User: An aspartate in an acidic loop stands out on the co-chaperone DjlA N-terminal domain-containing protein, because arginines from a 121-residue nanobody (VHH) reach for it. Here are the two chains.
Target: MQLSATDALVHVMVMAAVSDKDVTDREMDRFAALISRWPVFENFDIGRLPEVASSCVETVNKAGLDALLDQIAQTLEPRLQETAYAIAVEIATVDLTLNQEELRMLEMIRDAFSIDRLTTAAIETSARIRHRRL
Starting nanobody: QVQLVESGGGLVQAGGSLRLSCAASGRTYGAGWMGWFRQAPGKEREFVAVVIVSSNATDYAHSVKGRFTISRDNAKNTVYLQMNSLKPEDTAVYYCAVFNLRRRLRVDYYWGQGTQVTVSS

Modelled complex:
């Protein structure tokens, strides 16, 4: 099955939420905000999220996480790989508290994509700054 | 787990209205959505409407935008689909669904038994 660029980005979003803790209300709100506001999702109906998430789980169960990441990397041109990483960071930094599983997932995504170090650092720094609490 | 019971289906003339209800019982988690799908005879199940539980954001299939409205009553753990300006092509079995995304790529996806909606010309 061919993966569209938009569906590939949704796969990254779903993977970023699979930390060792349950998805929180804040994380689901971030899902909705990304899908409704970010230009890459303008043609994606949120009602398709269960279908795409189930496809993501099925692919991981059948072929493994590395195979899914390779498929995503082949689908996304480099500029969209940057957007994918930004999506992953947005989900992972909802509370600015990253556990080891979230850090490992971000590292795996970085390793699967060809994104220069300055860009990934800028994405991470921006997320910290934008999500600060008083 | 979660059990879903739909009601409100029936026969209605074109241009008429119906309101579907879906009562959810059992344990639910706050990170997910509730929604409606439909399946006409000989066709694949298709998306109709969704509401995100935490934010109350909604979305609709293009074919029903402006005619259908999804809403939720948190106190009753119930989701509604108000269907106005019904057309014969809206004839289908309507299914309630609940989706929760869990940690470690765990997806909980529950379906009701369905309720028949028939729109006569």
């Amino acid at each position: 099955m061919q993966l569209s660029a938009t569906d590939a980005l949704v796969h990254v979003m779903v993977m970023a939420a699979v930390s060792d803790k349950d998805v929180t209300d804040r994380e689901m709100d971030r899902f909705a905000a990304l899908i409704s506001r970010w230009p890459v999702f303008e043609n994606f109906d949120i009602g398709r999220l269960p279908e795409v998430a189930s496809s993501c789980v099925e692919t991981v169960n059948k072929a493994g996480l590395d195979a899914l990441l390779d498929q995503i990397a082949q689908t996304l041109e480099p500029r969209l790989q940057e957007t994918a990483y930004a999506i992953a960071v947005e989900i992972a930094t909802v509370d600015l508290t990253l556990n080891q599983e979230e850090l490992r997932m971000l590292e795996m995504i970085r390793d699967a994509f060809s994104i220069d170090r300055l860009t990934t650092a800028a994405i991470e720094t921006s997320a910290r700054i934008r999500h600060r609490r008083l | 787990q979660v059990q879903l019971v739909e009601s409100g289906g029936g026969l209605v003339q074109a241009g008429g209205s119906l309101r579907l209800s879906c009562a959810a019982s059992g344990r639910t988690y706050g990170a997910g959505w509730m929604g409606w799908f439909r399946q006409a005879p000989g066709k694949e199940r298709e998306f109709v409407a969704v509401v995100i539980v935490s934010s109350n954001a909604t979305d609709y299939a293009h074919s029903v935008k402006g005619r259908f409205t999804i809403s939720r009553d948190n106190a009753k753990n119930t989701v509604y689909l108000q269907m106005n300006s019904l057309k014969p092509e809206d004839t289908a079995v309507y299914y309630c669904a609940v989706f929760n995304l869990r940690r470690r790529l765990r997806v909980d996806y529950y379906w009701g038994q369905g309720t028949q909606v028939t729109v006569s010309s």
Where does that aspartate sit, and what surrounds it?

Reply: It is the target's D22, in a loop with D20 and K21. In the starting model, binder residues R102 and R103, both in CDR3, form salt bridges with it. Beside the loop, the target offers nonpolar helix surface: L49, P50 and A53 meet binder F99, while V18, V57 and V60 meet binder L105. Every binding label here rests on computed interface scores, not on experiment, and the structures are modelled too. Residues are numbered sequentially along each chain, so the binder's numbers may differ from antibody schemes.

User: Start with CDR1. Binder A31 touches the target's V23 and M28. What does the substitution A31→V do?

Reply: This candidate is about as likely to bind as the baseline, by the model, so the baseline keeps A31. The alanine's contacts with the target's V23 and M28 are gone, and V31 makes no steady contact of its own. Both side chains are small and nonpolar, but the contacts don't show why losing them costs so little.

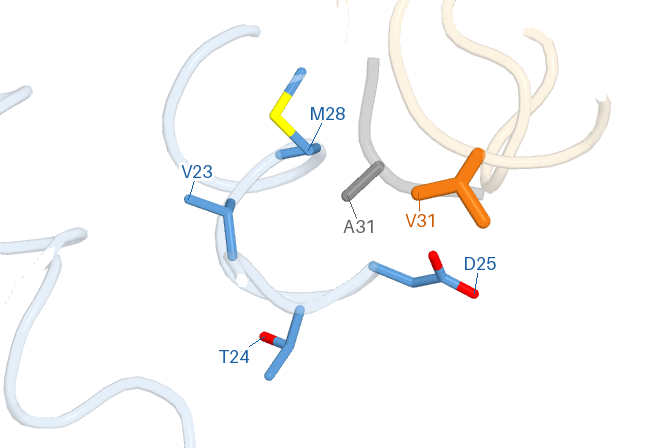
A31→V, with the old side chain in gray, the new one in orange and the target's V23, T24, D25 and M28 in blue. Throughout, dashed lines are the polar contacts of just the one model drawn; some don't hold up in repeat predictions, and the text doesn't count them.

User: Next, a pair: S54→G in CDR2 and Y109→F in CDR3. Binder S54 touches the target's D25 and hydrogen-bonds to D29, and binder Y109 lies against the target's P50.

Reply: This candidate is far more likely to bind, by the model, and both substitutions enter the baseline. G54 keeps only marginal contact with the target's D25 and D29, so a hydrogen bond is given up. F109 still lies against the target's P50, without tyrosine's hydroxyl, and binder W33 now also meets the target's G47. That one added contact hardly explains so large a gain, and the pair doesn't show which substitution matters.

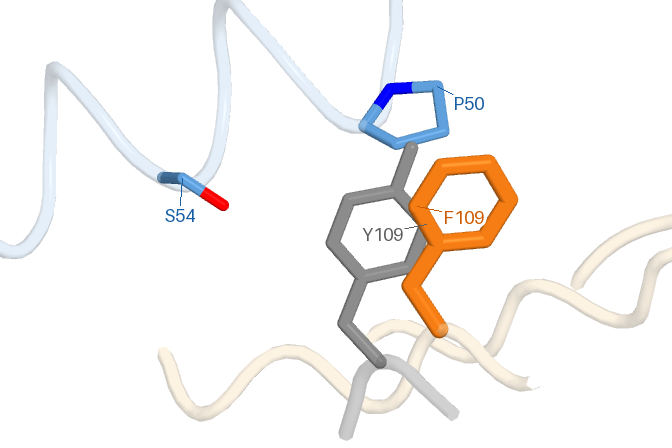
Y109→F, shown with the target's P50 and S54.

User: Now two neighbours in CDR2, I52→F and V53→T. Binder I52 packs against the target's M28 and A32, while binder V53 only grazes D25.

Reply: Together they are expected to enhance affinity, a plain gain, and the baseline takes both. F52 keeps the target's M28 and A32 and adds I46, which binder F47 now touches as well. T53 hydrogen-bonds to the target's D25. A likely reason is that phenylalanine offers more nonpolar surface than isoleucine, while threonine has a hydroxyl that valine lacks. The two shares can't be separated.

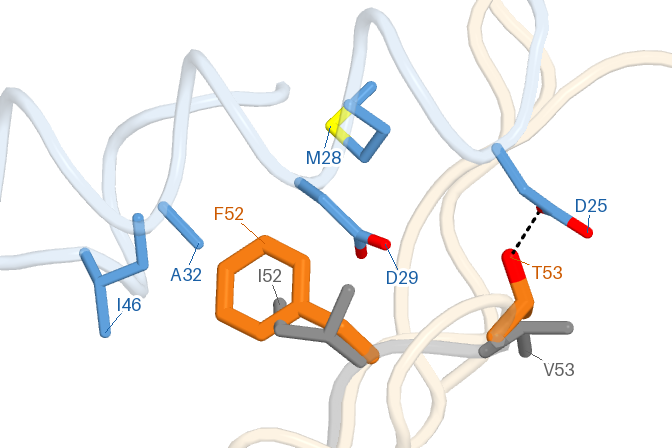
I52→F and V53→T, shown with the target's D25, M28, D29, A32 and I46.

User: Back to the acidic loop. What of R103→K with D108→E? In the current model, binder R103 packs against the target's D20, K21 and D22, and its backbone hydrogen-bonds to D22. Binder D108 has no steady contact.

Reply: The model sees no real change in the likelihood of binding, and the baseline stays as it was. K103 keeps all of those contacts, including the backbone hydrogen bond, and E108 is as idle as D108. Both substitutions preserve charge, which probably explains the even result: lysine is still a positive group beside the target's aspartates.

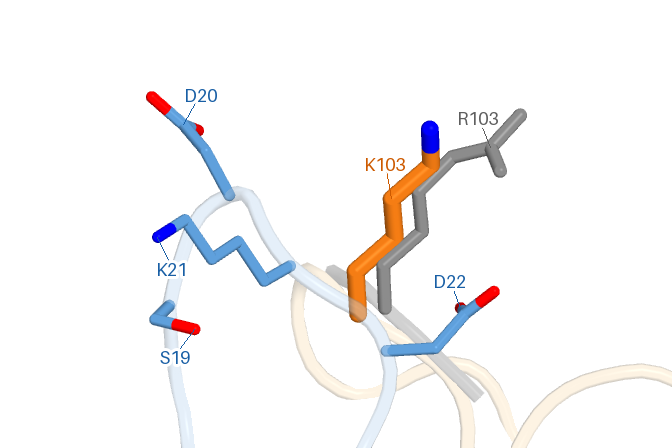
R103→K, shown with the target's S19, D20, K21 and D22.

User: Suppose the charge at 103 goes instead: R103→Q, joined by L101→G. Binder L101 sits against the target's V23 and F31.

Reply: This candidate is far less likely to bind, by the model, and is not carried forward. The prediction no longer settles on a dependable placement, so there are no new contacts to compare. Glutamine is neutral, and glycine has no side chain to offer the target's V23 and F31; either loss could plausibly hurt. The pair can't say which one does.

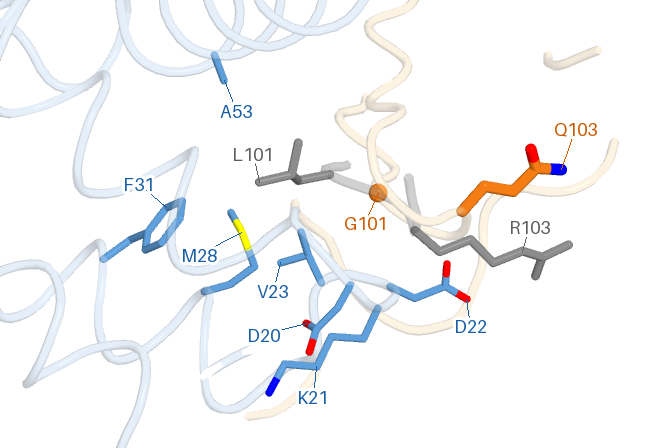
R103→Q and L101→G, shown with the target's D20, K21, D22, V23, M28, F31 and A53.

User: What about leucine at two places, A31→L and F99→L? Binder A31 now pairs backbone to backbone with the target's V23 and also touches T24, D25 and M28. Binder F99 covers M28, L49 and P50.

Reply: The pair is expected to reduce affinity sharply, so the baseline is unchanged. L31 loses the backbone pairing and keeps only faint contact with the target's D25 and M28. L99 holds the target's L49 and P50 but lets go of M28. Elsewhere, binder W33 loses the target's G47, F47 loses D45, and T53 loses its hydrogen bond to D25. New contacts from binder L101 to the target's V18 and from V107 to V57 don't make up for this. Blame can't be divided from this candidate alone.

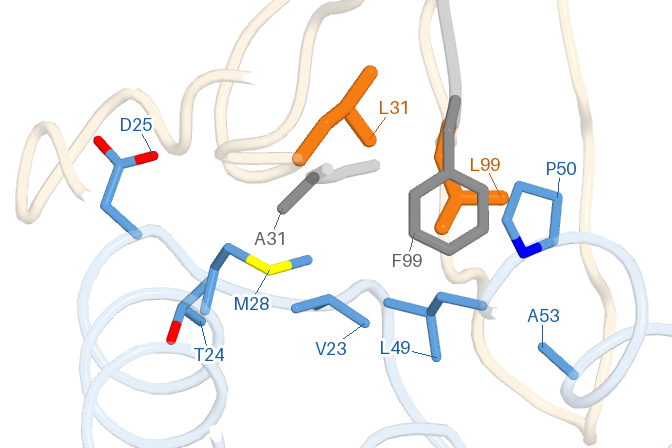
A31→L and F99→L, shown with the target's V23, T24, D25, M28, L49, P50 and A53.

User: Then take F99→L by itself, on the same baseline.

Reply: Alone, it is still less likely to bind, by the model, though the drop is smaller than for the pair. F99 stays. L99 again keeps the target's L49 and P50 and loses M28, and binder W33 loses G47. Binder S55 gains the target's D29, while R104's backbone pairing shifts from S19 to V18. Leucine is smaller than phenylalanine and not aromatic, so it probably covers this nonpolar patch less well.

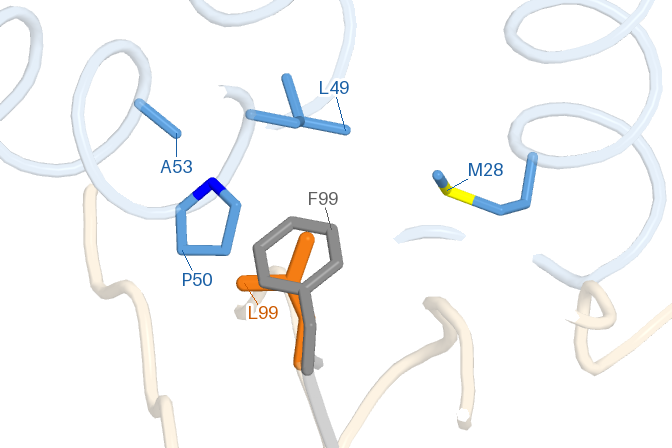
F99→L, shown with the target's M28, L49, P50 and A53.

User: Consider G32→E with L101→A. Binder G32 makes only slight contact with the target's M28, and binder L101 still packs against V23 and F31.

Reply: A large loss is predicted: this candidate is much less likely to bind, and the baseline holds. Again the model finds no placement it can trust, which leaves the new contacts unknown. Alanine offers less nonpolar surface than leucine, and glutamate brings a negative charge to a site rich in aspartates. Either could contribute, but neither is tested alone here.

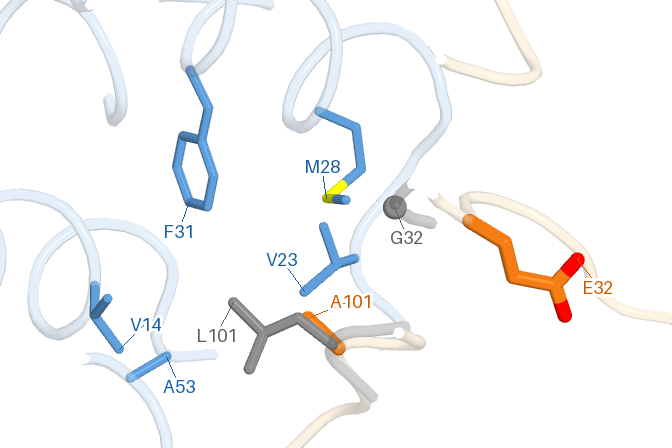
G32→E and L101→A, shown with the target's V14, V23, M28, F31 and A53.

User: Two more in the CDR1 region: G30→Y and W33→V. Binder G30 lies near the target's D22 and V23, while binder W33 packs against G47 and P50.

Reply: Affinity is expected to fall heavily, so neither is adopted. Y30 does pack against the target's D22, but V33 gives up G47 and P50 for a faint touch on M28. Binder A31 also loses its backbone pairing with the target's V23 and its packing on V23 and M28. Gains from binder F99 to the target's A53 and from V107 to V57 don't offset this. Valine's much smaller side chain may be part of the problem, but the pair leaves that unproven.

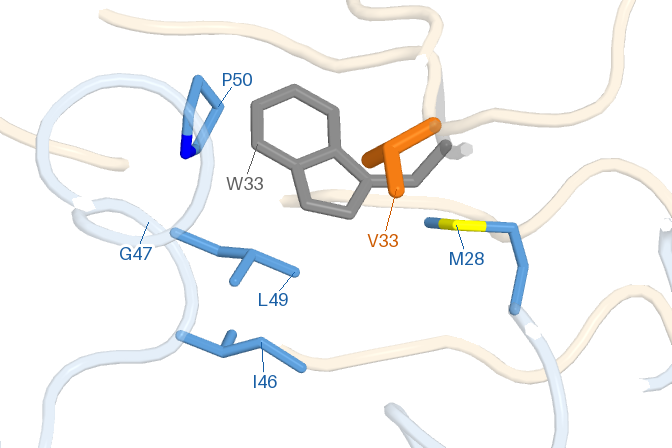
W33→V, shown with the target's M28, I46, G47, L49 and P50.

User: Now the other nonpolar patch. Binder L105 packs against the target's V18, V57 and V60. What does L105→W do?

Reply: It is expected to enhance affinity, a plain gain from a single substitution, and W105 joins the baseline. The tryptophan keeps all three contacts and adds the target's M15, L65 and M105, and its backbone hydrogen-bonds to N61. Binder S55 gains the target's D29, F99 gains A53, and L101 gains V18. The likely reason is size: a large aromatic side chain covers more of this nonpolar surface.

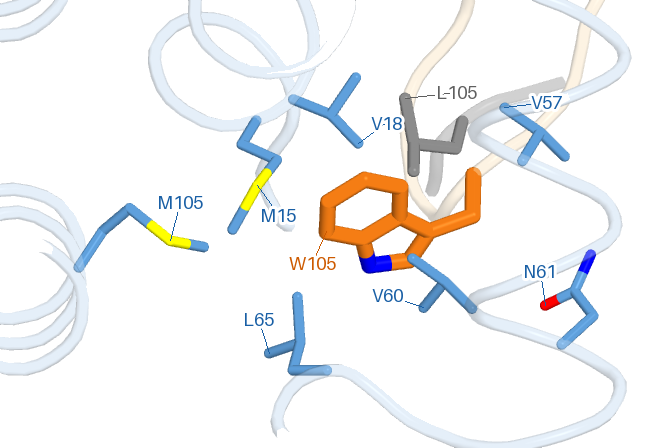
L105→W, shown with the target's M15, V18, V57, V60, N61, L65 and M105.

User: With W105 in place, try G32→N, where the glycine still only brushes the target's M28.

Reply: This candidate is less likely to bind, by the model, and G32 remains. N32 does hydrogen-bond to the target's D25 and pack against M28. Binder L101 gains a backbone pairing with the target's V23, and R102 a salt bridge with D22. Yet binder A31 loses its own pairing with V23 and its packing on V23 and M28. With gains and losses on both sides, the contacts alone don't explain the drop.

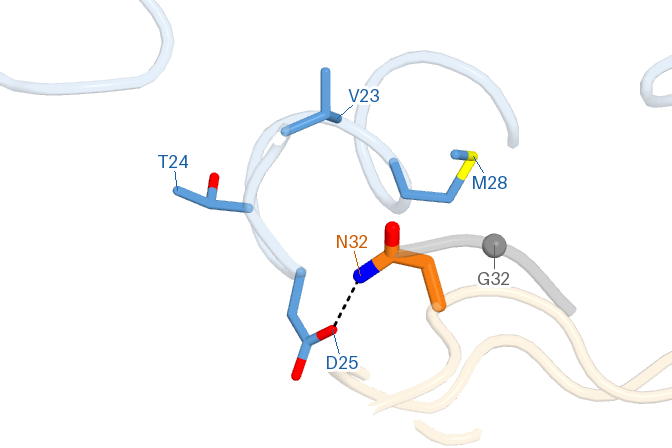
G32→N, shown with the target's V23, T24, D25 and M28.

User: How about G30→L with F99→R? Binder F99 now packs against the target's L49, P50 and A53.

Reply: The prediction is a much lower likelihood of binding, and the baseline is kept. No reliable placement emerges, so the fate of those contacts is unknown. Arginine puts a positive charge where the target is nonpolar, a plausible mismatch, though G30→L could share the blame.

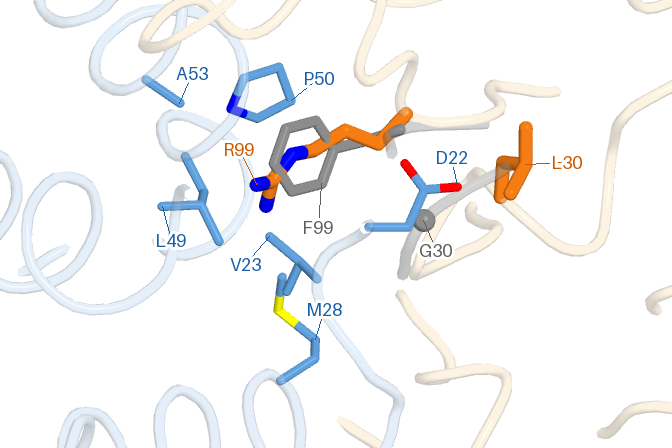
G30→L and F99→R, laid onto the earlier design's pose, with the target's D22, V23, M28, L49, P50 and A53.

User: And F99→Y with W105→D?

Reply: Affinity is expected to drop steeply, and both original residues stay. The model again fails to place the binder with any confidence. Aspartate is small and charged, a poor match for the nonpolar surface that W105 covers on the target. That may be the main fault, but F99→Y is not tested separately.

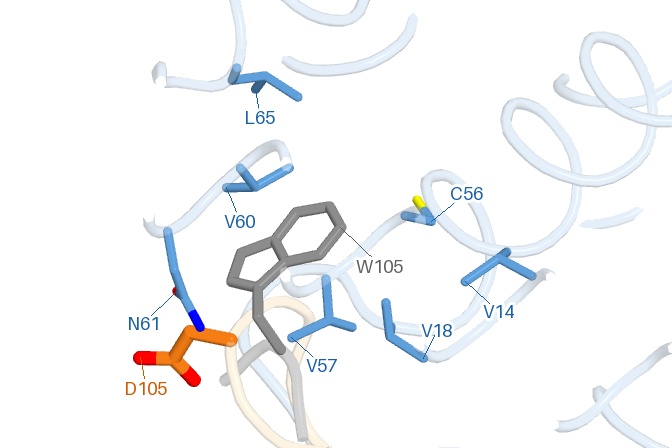
W105→D, shown with the target's V14, V18, C56, V57, V60, N61 and L65.

User: What if 105 stays nonpolar but shrinks, as in W105→V?

Reply: It is less likely to bind, by the model, so W105 stays. V105 holds the target's V18 and V57 and picks up C56, but loses M15, V60, L65, M105 and the backbone hydrogen bond to N61. Binder R103 also loses packing on the target's D22, R104 its salt bridge with D20, and V107 its contact with V57. Valine is nonpolar but probably too small to cover this patch.

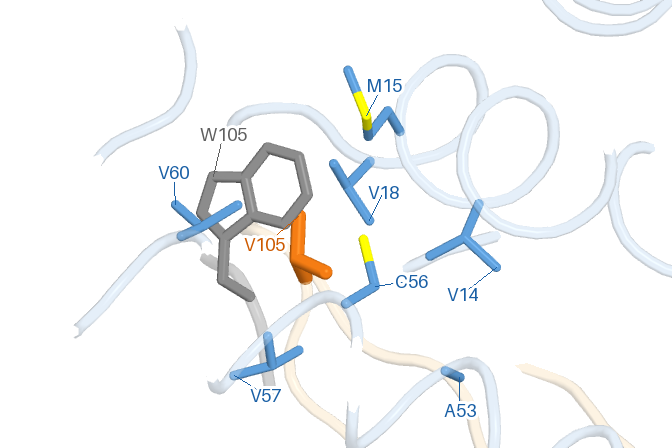
W105→V, shown with the target's V14, M15, V18, A53, C56, V57 and V60.

User: Last, CDR2 again: G54→K, next to the target's D25 and D29.

Reply: This substitution is expected to reduce affinity, and G54 is retained. K54 packs against the target's D25, but binder T53 loses its hydrogen bond to that same residue. Opposite charges would seem to suit each other here, so the new contact probably fails to repay the one it displaces.

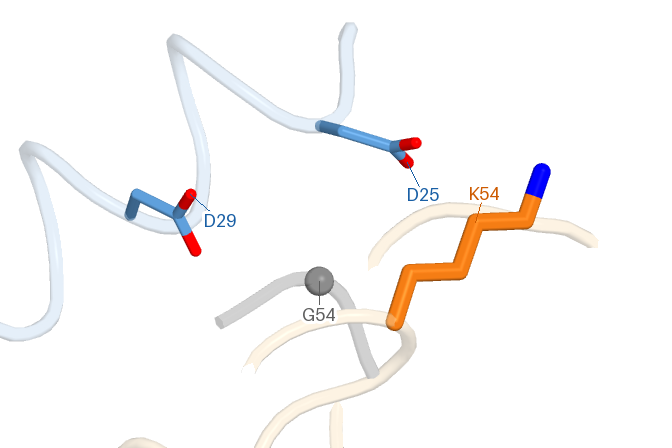
G54→K, shown with the target's D25 and D29.

User: So which design comes out on top?

Reply: The baseline carrying I52→F, V53→T, S54→G, L105→W and Y109→F. It is far more likely to bind than the starting design, by the model, and its interface is predicted with confidence.
Final nanobody: QVQLVESGGGLVQAGGSLRLSCAASGRTYGAGWMGWFRQAPGKEREFVAVVFTGSNATDYAHSVKGRFTISRDNAKNTVYLQMNSLKPEDTAVYYCAVFNLRRRWRVDFYWGQGTQVTVSS

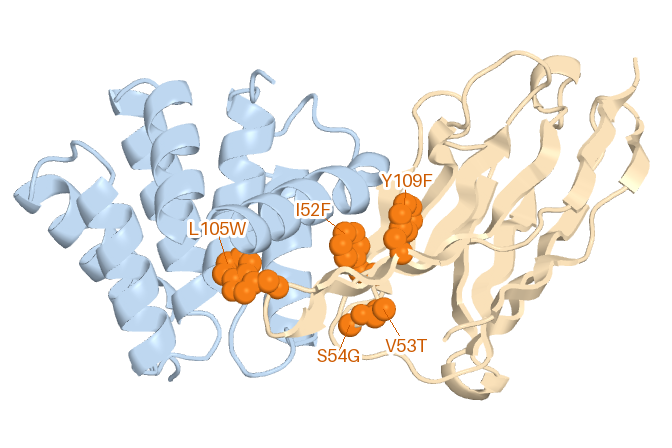
The whole final complex, with the target in pale blue, the binder in pale orange and the substituted side chains as orange spheres.

User: What does this target want from a binder?

Reply: The predictions favor large aromatic side chains over its nonpolar helices. At binder 105, tryptophan beats both leucine and valine against the target's V18, V57 and their neighbours. At 99, phenylalanine beats leucine over L49 and P50; tyrosine and arginine appear only in failing pairs. W33 and L101 look worth keeping large and nonpolar, though their replacements were never tested alone.

Facing the target's D20 and D22, a positive residue at 103 is favored: lysine matches arginine, while glutamine fails only alongside L101→G. In CDR2, F52 and T53 help as a pair, over I46 and D25. Glycine suits 54 better than lysine does, and 32 better than asparagine. At 31, valine is tolerated, while leucine fails in a pair.

What to avoid, then, is shrinking the aromatics, placing charge on the nonpolar patches, or trading an existing contact with D25 for a new one. The gain that came with G54 and F109 remains shared and unexplained, and whether any of these designs truly binds is unknown.